# Reading the binding surface of YukD

An asparagine sits just past the end of a helix, offering its amide as both a hydrogen-bond donor and an acceptor. It marks one side of a site on YukD, a type VII secretion system (Wss) protein from Lewinellaceae, where an 85-residue minibinder is modelled.

The target sequence, possibly a single domain: MSDFLNIVVRVMPGGEQLDVELPRFSTGQEILEGLLSENVAPRQTQQGEPLFYELISKTGNVRIEDHKTLHDLGIHDGETILLVPDLVAGSRIDR

The starting binder: SPRRWRIRPSADPRRAVRIRIGEYRLLLVPNELPDYVWWRVYEVDGDGEALFVDGIAVPIDPGVSDEESAREAARRYVEKARARQ

That asparagine is the target's N39, and its loop runs on through Q46. Nearby lie a helical surface and an exposed strand, which pairs with the binder's first strand. Every structure and every change in binding here is computed, with none confirmed by measurement.

Each round mutates the binder's parent sequence, meaning the best design so far.

## Along the N39 loop

Assume F52Y+D54K is introduced. Is binding predicted to drop? Yes, steeply. In the binder's fifth strand, F52 rests against target E38, N39 and V40, while D54 hydrogen-bonds to N39. The variant has no reliable pose. An added hydroxyl may fit poorly, or lysine may fail to replace aspartate as an acceptor, but the pair cannot tell us which.

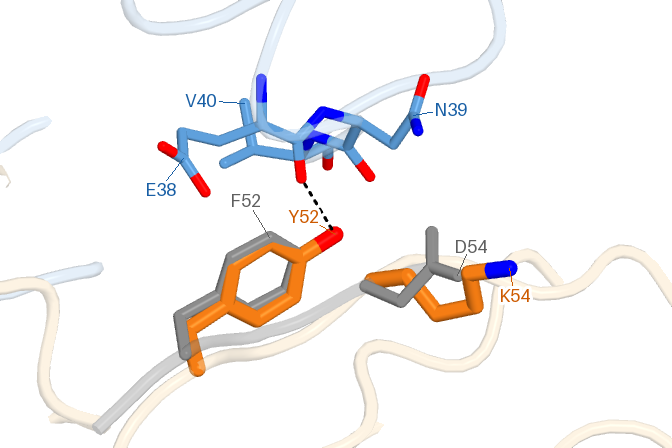
F52Y+D54K beside target E38, N39 and V40, with old side chains gray, new ones orange and target residues blue. These views use one predicted model apiece and draw its polar contacts as dashes; a bond that most other predictions lack is treated as absent in the text.

What is Y36E likely to do to binding? It is predicted to diminish it greatly. The binder's Y36, in the fourth strand, lies against target Q46, and with glutamate there the complex cannot be modelled with confidence. A flexible, charged side chain is probably a poor substitute for the ring's broad surface.

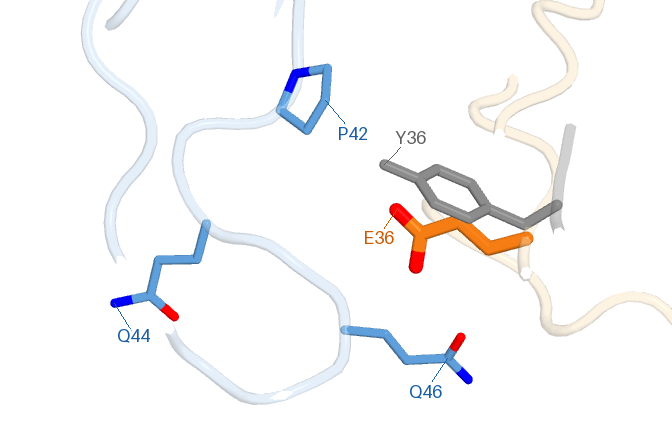
Y36E with target P42, Q44 and Q46.

If R8P+F52L were built, would it beat the parent sequence? Probably not; it is predicted to fall far short. The binder's R8 pairs backbone to backbone with target D19, and proline lacks the amide hydrogen that strand pairing uses. Leucine also removes the ring beside target N39 and V40. Either change could explain why no dependable pose emerges.

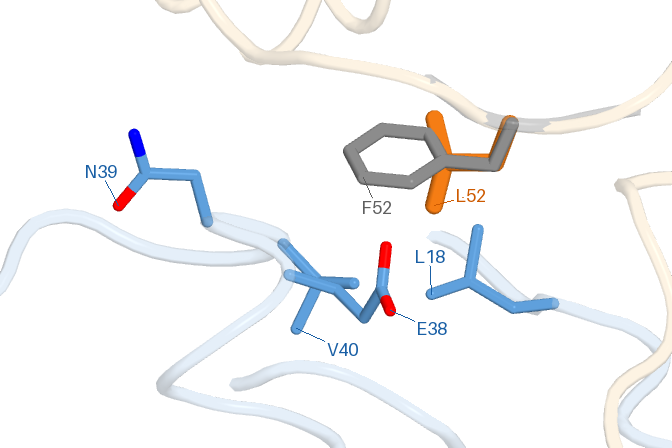
F52L, laid onto the earlier design's pose, with target L18, E38, N39 and V40.

Could W38Q cost the binder some of its grip? Yes, the predicted grip loosens drastically. In the binder's fourth strand, W38 covers the target loop from N39 to P42 and hydrogen-bonds to the backbone of N39 and V40. The glutamine variant finds no convincing placement. Glutamine can donate hydrogen bonds too, so the missing ingredient is plausibly the large, rigid indole.

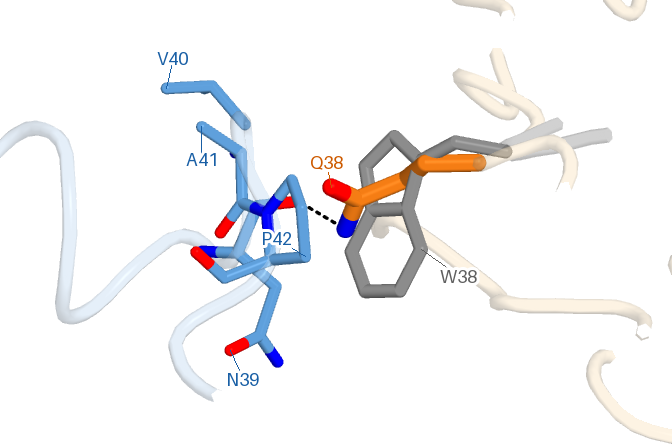
W38Q with target N39, V40, A41 and P42.

Will D35G let the binder engage the target more strongly? Yes, more strongly, by prediction. The binder's D35 sits in a loop against target Q46, which glycine only grazes. Less contact does not explain the gain, though glycine may let the loop bend more comfortably. D35G joins the parent sequence.

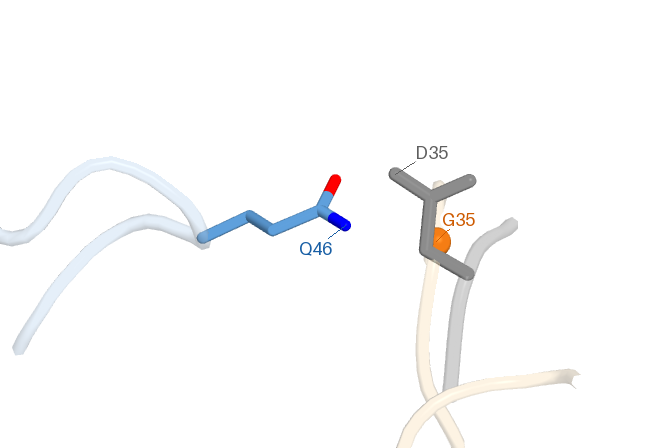
D35G with target Q46.

## Across the exposed strand and its surroundings

Is P9L beneficial, detrimental or neutral? It is predicted to be detrimental. P9, in the binder's first strand, brushes target Q17 and D19, and leucine adds only a light touch on E16. Hydrogen bonds appear from binder G35 to target Q46 and from binder Y42 to target E16, so the contacts leave the decline unexplained.

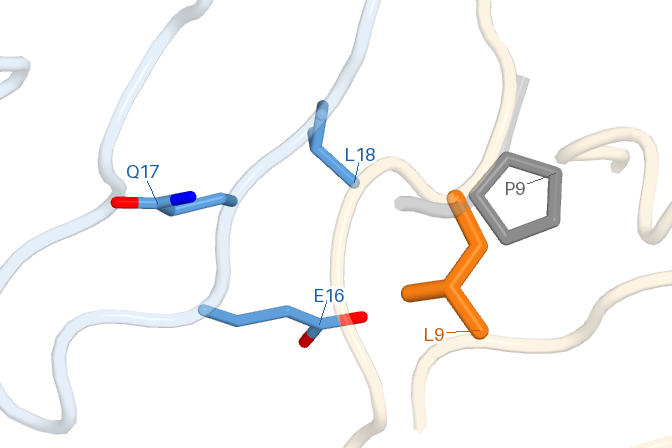
P9L with target E16, Q17 and L18.

Suppose P9Y goes in instead. Is binding predicted to drop? Yes, and by a wide margin. Proline's faint contacts give way to a complex with no trustworthy pose. Since both leucine and tyrosine fare worse, the binder's P9 may matter for holding the backbone in shape, and the parent sequence keeps it.

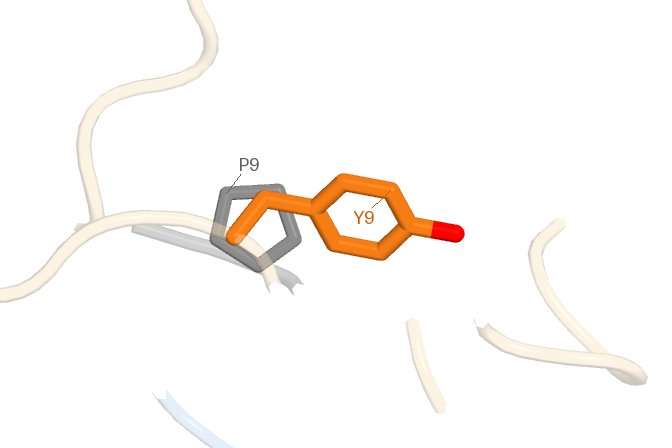
P9Y, with no target residue close enough to be drawn.

What is R40Q likely to do to binding? The prediction is that it enhances it. From the binder's fourth strand, R40 reaches target V11 and E16 and hydrogen-bonds to the backbone of V40, whereas glutamine settles against L18. Binder R14 gains a hydrogen bond to the backbone of target G14, and binder N31 gains one to the backbone of V11 while packing against G14. Binder S10 loses its backbone bond with target Q17.

A shorter, uncharged side chain may suit this partly hydrophobic spot and let neighboring residues approach. R40Q is carried forward.

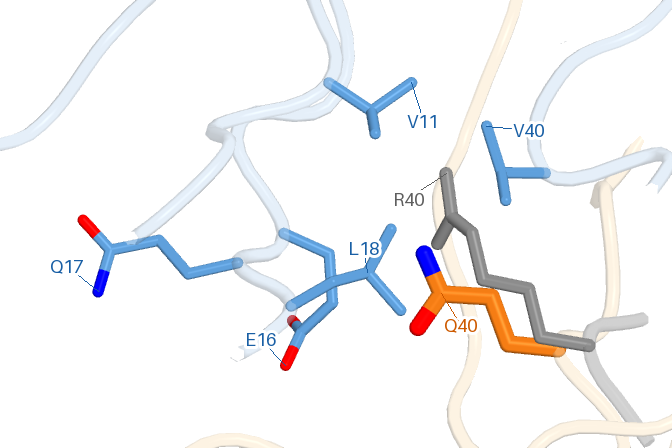
R40Q with target V11, E16, Q17, L18 and V40.

Would L33Y+Y42F outdo the parent sequence? Most likely, yes, going by the prediction. L33, in the binder's third strand, lies against target P13 and P42. Tyrosine keeps those contacts, reaches L51, and hydrogen-bonds to Y53 and the backbone of M12. In the binder's fourth strand, Y42 only skims target L18, while phenylalanine packs against it. Binder S10 regains its bond with target Q17, and binder Y36 meets target T45.

A hydroxyl seems to be added where it has partners and removed where the surface is greasy. Neither mutation can claim the gain alone, and both enter the parent sequence.

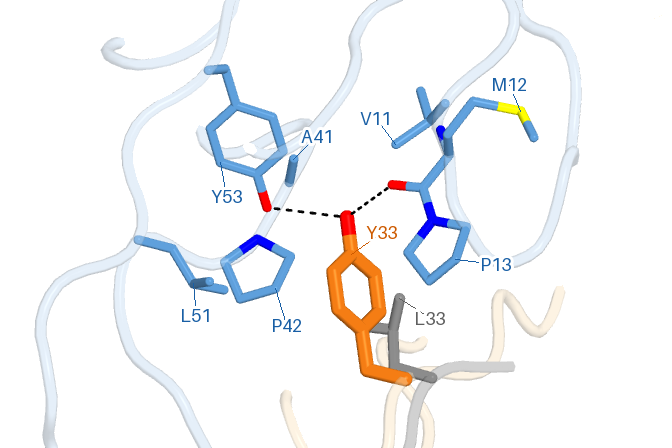
L33Y with target V11, M12, P13, A41, P42, L51 and Y53.

Could R8K weaken the binder's hold? No, the predicted hold stays about as before. The binder's lysine makes the same backbone pairing with target D19 as arginine does, and it retains the positive charge. That probably makes the two interchangeable here, and R8 stays.

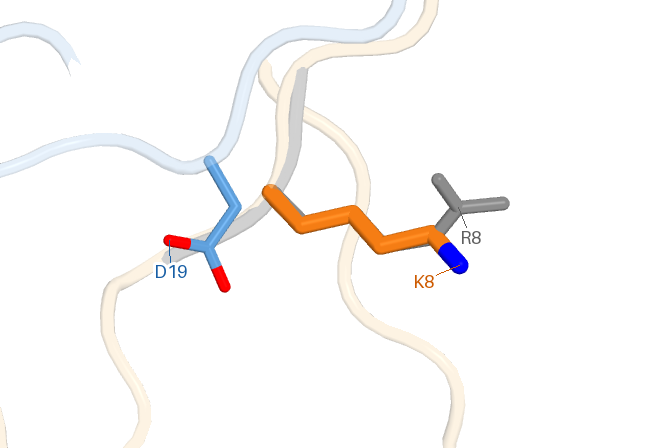
R8K with target D19.

## The helical patch and the margins of the site

Will G55V let the binder engage more strongly? No, it is predicted to engage far less strongly. G55, in the binder's fifth strand, just touches target N39, while valine presses on V40. Elsewhere, binder S10 loses its backbone bond with target Q17, and binder Y33 loses both its bond to target M12 and its packing on P42. The branched side chain may act as a wedge, shifting the binder off better contacts.

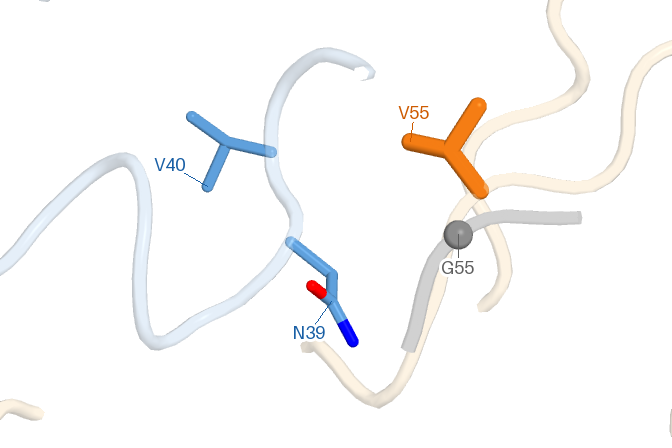
G55V with target N39 and V40.

Does W5L+N31T count as beneficial, detrimental or neutral? Detrimental, in the prediction. W5, in a loop near the binder's start, spreads over target V20, L22, P23, E30, I31, G34 and L35. Leucine retains only L22, G34 and L35, though a backbone bond to E38 forms. In the binder's third strand, N31 hydrogen-bonds to the backbone of target V11, G15 and E16, whereas threonine merely leans on E16.

Binder R8 gains a salt bridge with target E21, but binder Y33 lets go of target L51 and Y53. Both replacements seem too small for their jobs, and their shares of the loss are unknown.

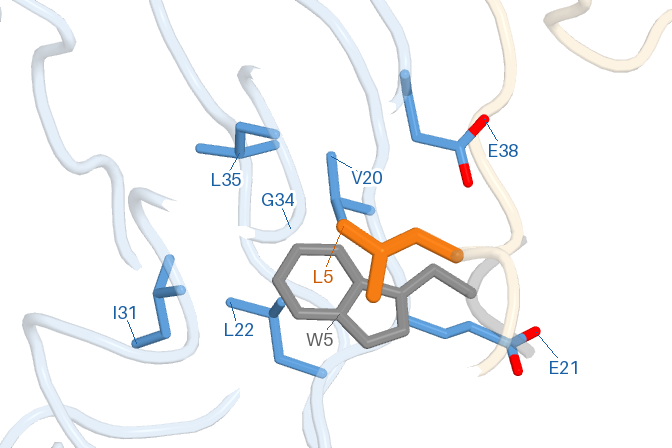
W5L with target V20, E21, L22, I31, G34, L35 and E38.

Assume R3K+P59L is introduced. Is binding predicted to drop? No, it is predicted to stay roughly level. R3, in the binder's opening loop, has no steady partner, and lysine only brushes target P23. In the fifth strand, leucine turns P59's slight touch on target Q46 into packing. These peripheral contacts appear to add little, and the parent sequence is unchanged.

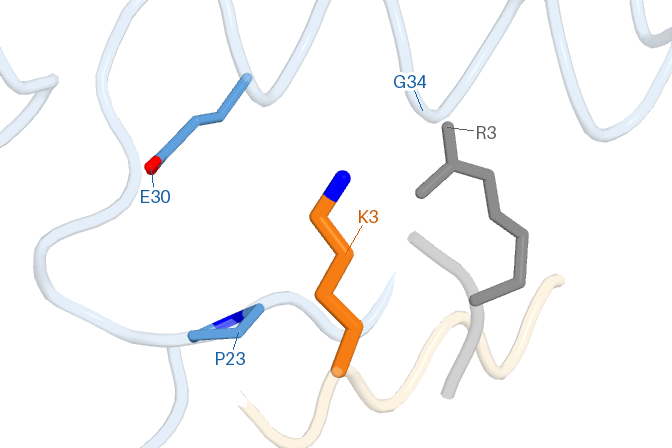
R3K with target P23, E30 and G34, the old binder laid onto the new pose.

What is S10Y likely to do to binding? Next to nothing, according to the prediction. S10, in a binder loop, lies against target Q17 and shares a backbone bond with it. Tyrosine gives up that bond but spreads over target V8, Q17 and L18, while binder G55 gains a backbone bond to target N39. The gains and the loss may cancel, and S10 remains.

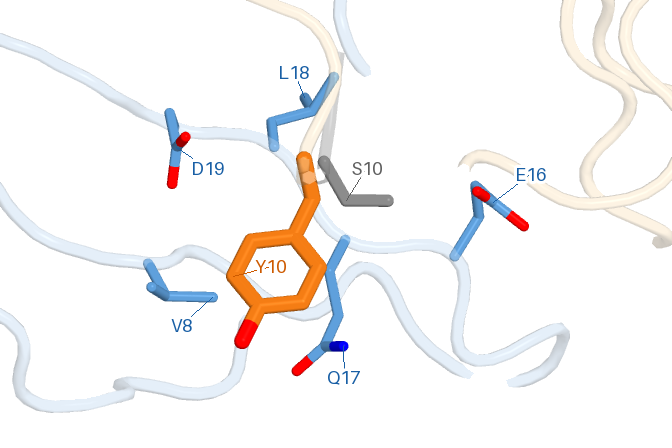
S10Y with target V8, E16, Q17, L18 and D19.

If W5R+D54P were made, would it bind better than the parent sequence? Probably not; it is predicted to trail far behind. No credible pose results. Arginine brings a charge to the largely hydrophobic patch that the binder's W5 covers. Proline removes D54's hydrogen bond to target N39 and may distort the binder's fifth strand. Either could be responsible.

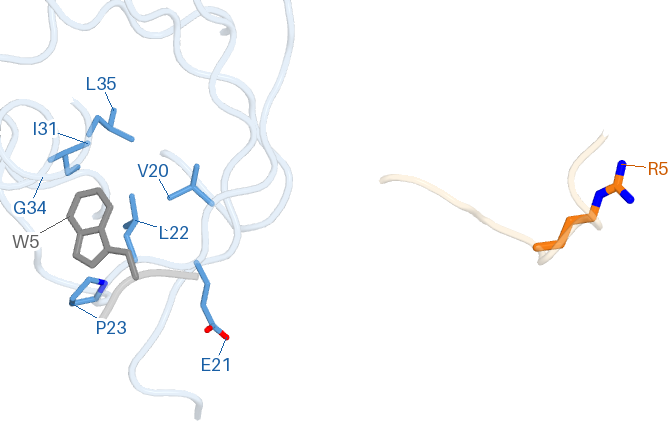
W5R, laid onto the earlier design's pose, with target V20, E21, L22, P23, I31, G34 and L35.

Could P34Y+F52V cost the binder some grip? Yes, the predicted grip loosens. P34, in a binder loop, grazes target P13 and Q46, and tyrosine grazes only Q46. Valine gives up F52's packing on target N39 and V40 for a faint touch on E38. Binder R3 gains contacts with target F4 and E21, and binder I7 with target V40. However, binder N31, Y33 and Y36 lose contacts with target G15, L51 and T45, respectively. Valine may be too short, though the lost proline could matter as well.

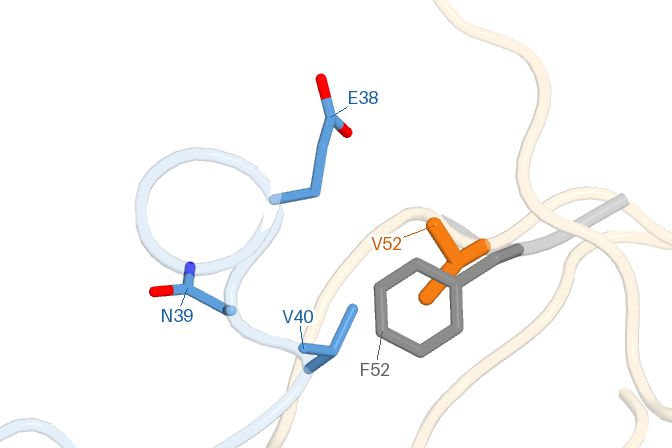
F52V with target E38, N39 and V40.

## The whole interface

The best design carries L33Y+D35G+R40Q+Y42F. It has a confidently modelled interface and is predicted to bind far better than the starting binder.

Its sequence: SPRRWRIRPSADPRRAVRIRIGEYRLLLVPNEYPGYVWWQVFEVDGDGEALFVDGIAVPIDPGVSDEESAREAARRYVEKARARQ

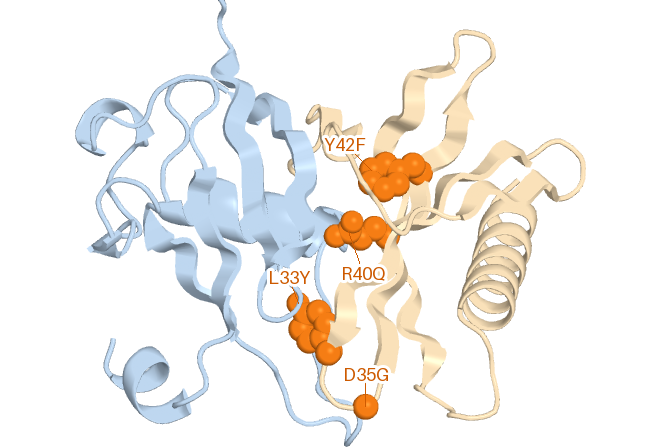
The final complex, with the target pale blue, the binder pale orange and side chains that differ from the start as orange spheres.

What, then, does YukD want? The predictions favor a binder strand whose backbone pairs with target Q17, D19 and E21, flanked by aromatic side chains. The clearest cases are binder W38 on the target's N39 to P42 loop and binder Y36 beside target Q46. Binder W5 covers the helical patch, while F52 and the hydrogen-bond acceptor D54 meet target N39. These also look worth keeping, although they are only ever changed alongside another mutation.

Around the target's V11 to E16 turn, the predictions favor polar groups that reach the backbone, as binder N31 and Y33 do. Against target L18 they favor uncharged side chains, such as binder Q40 and F42. The evidence for N31, Y33 and F42 likewise comes from paired mutations.

Backbone shape appears to count too, with glycine favored at binder positions 35 and 55 and proline at 9. Positions 3, 8, 10 and 59 tolerate some changes without predicted gain. The things to avoid are trading the interface's aromatic rings for polar or charged side chains, adding bulk at 9 or 55, and, probably, putting new prolines in the strands at 8 or 54.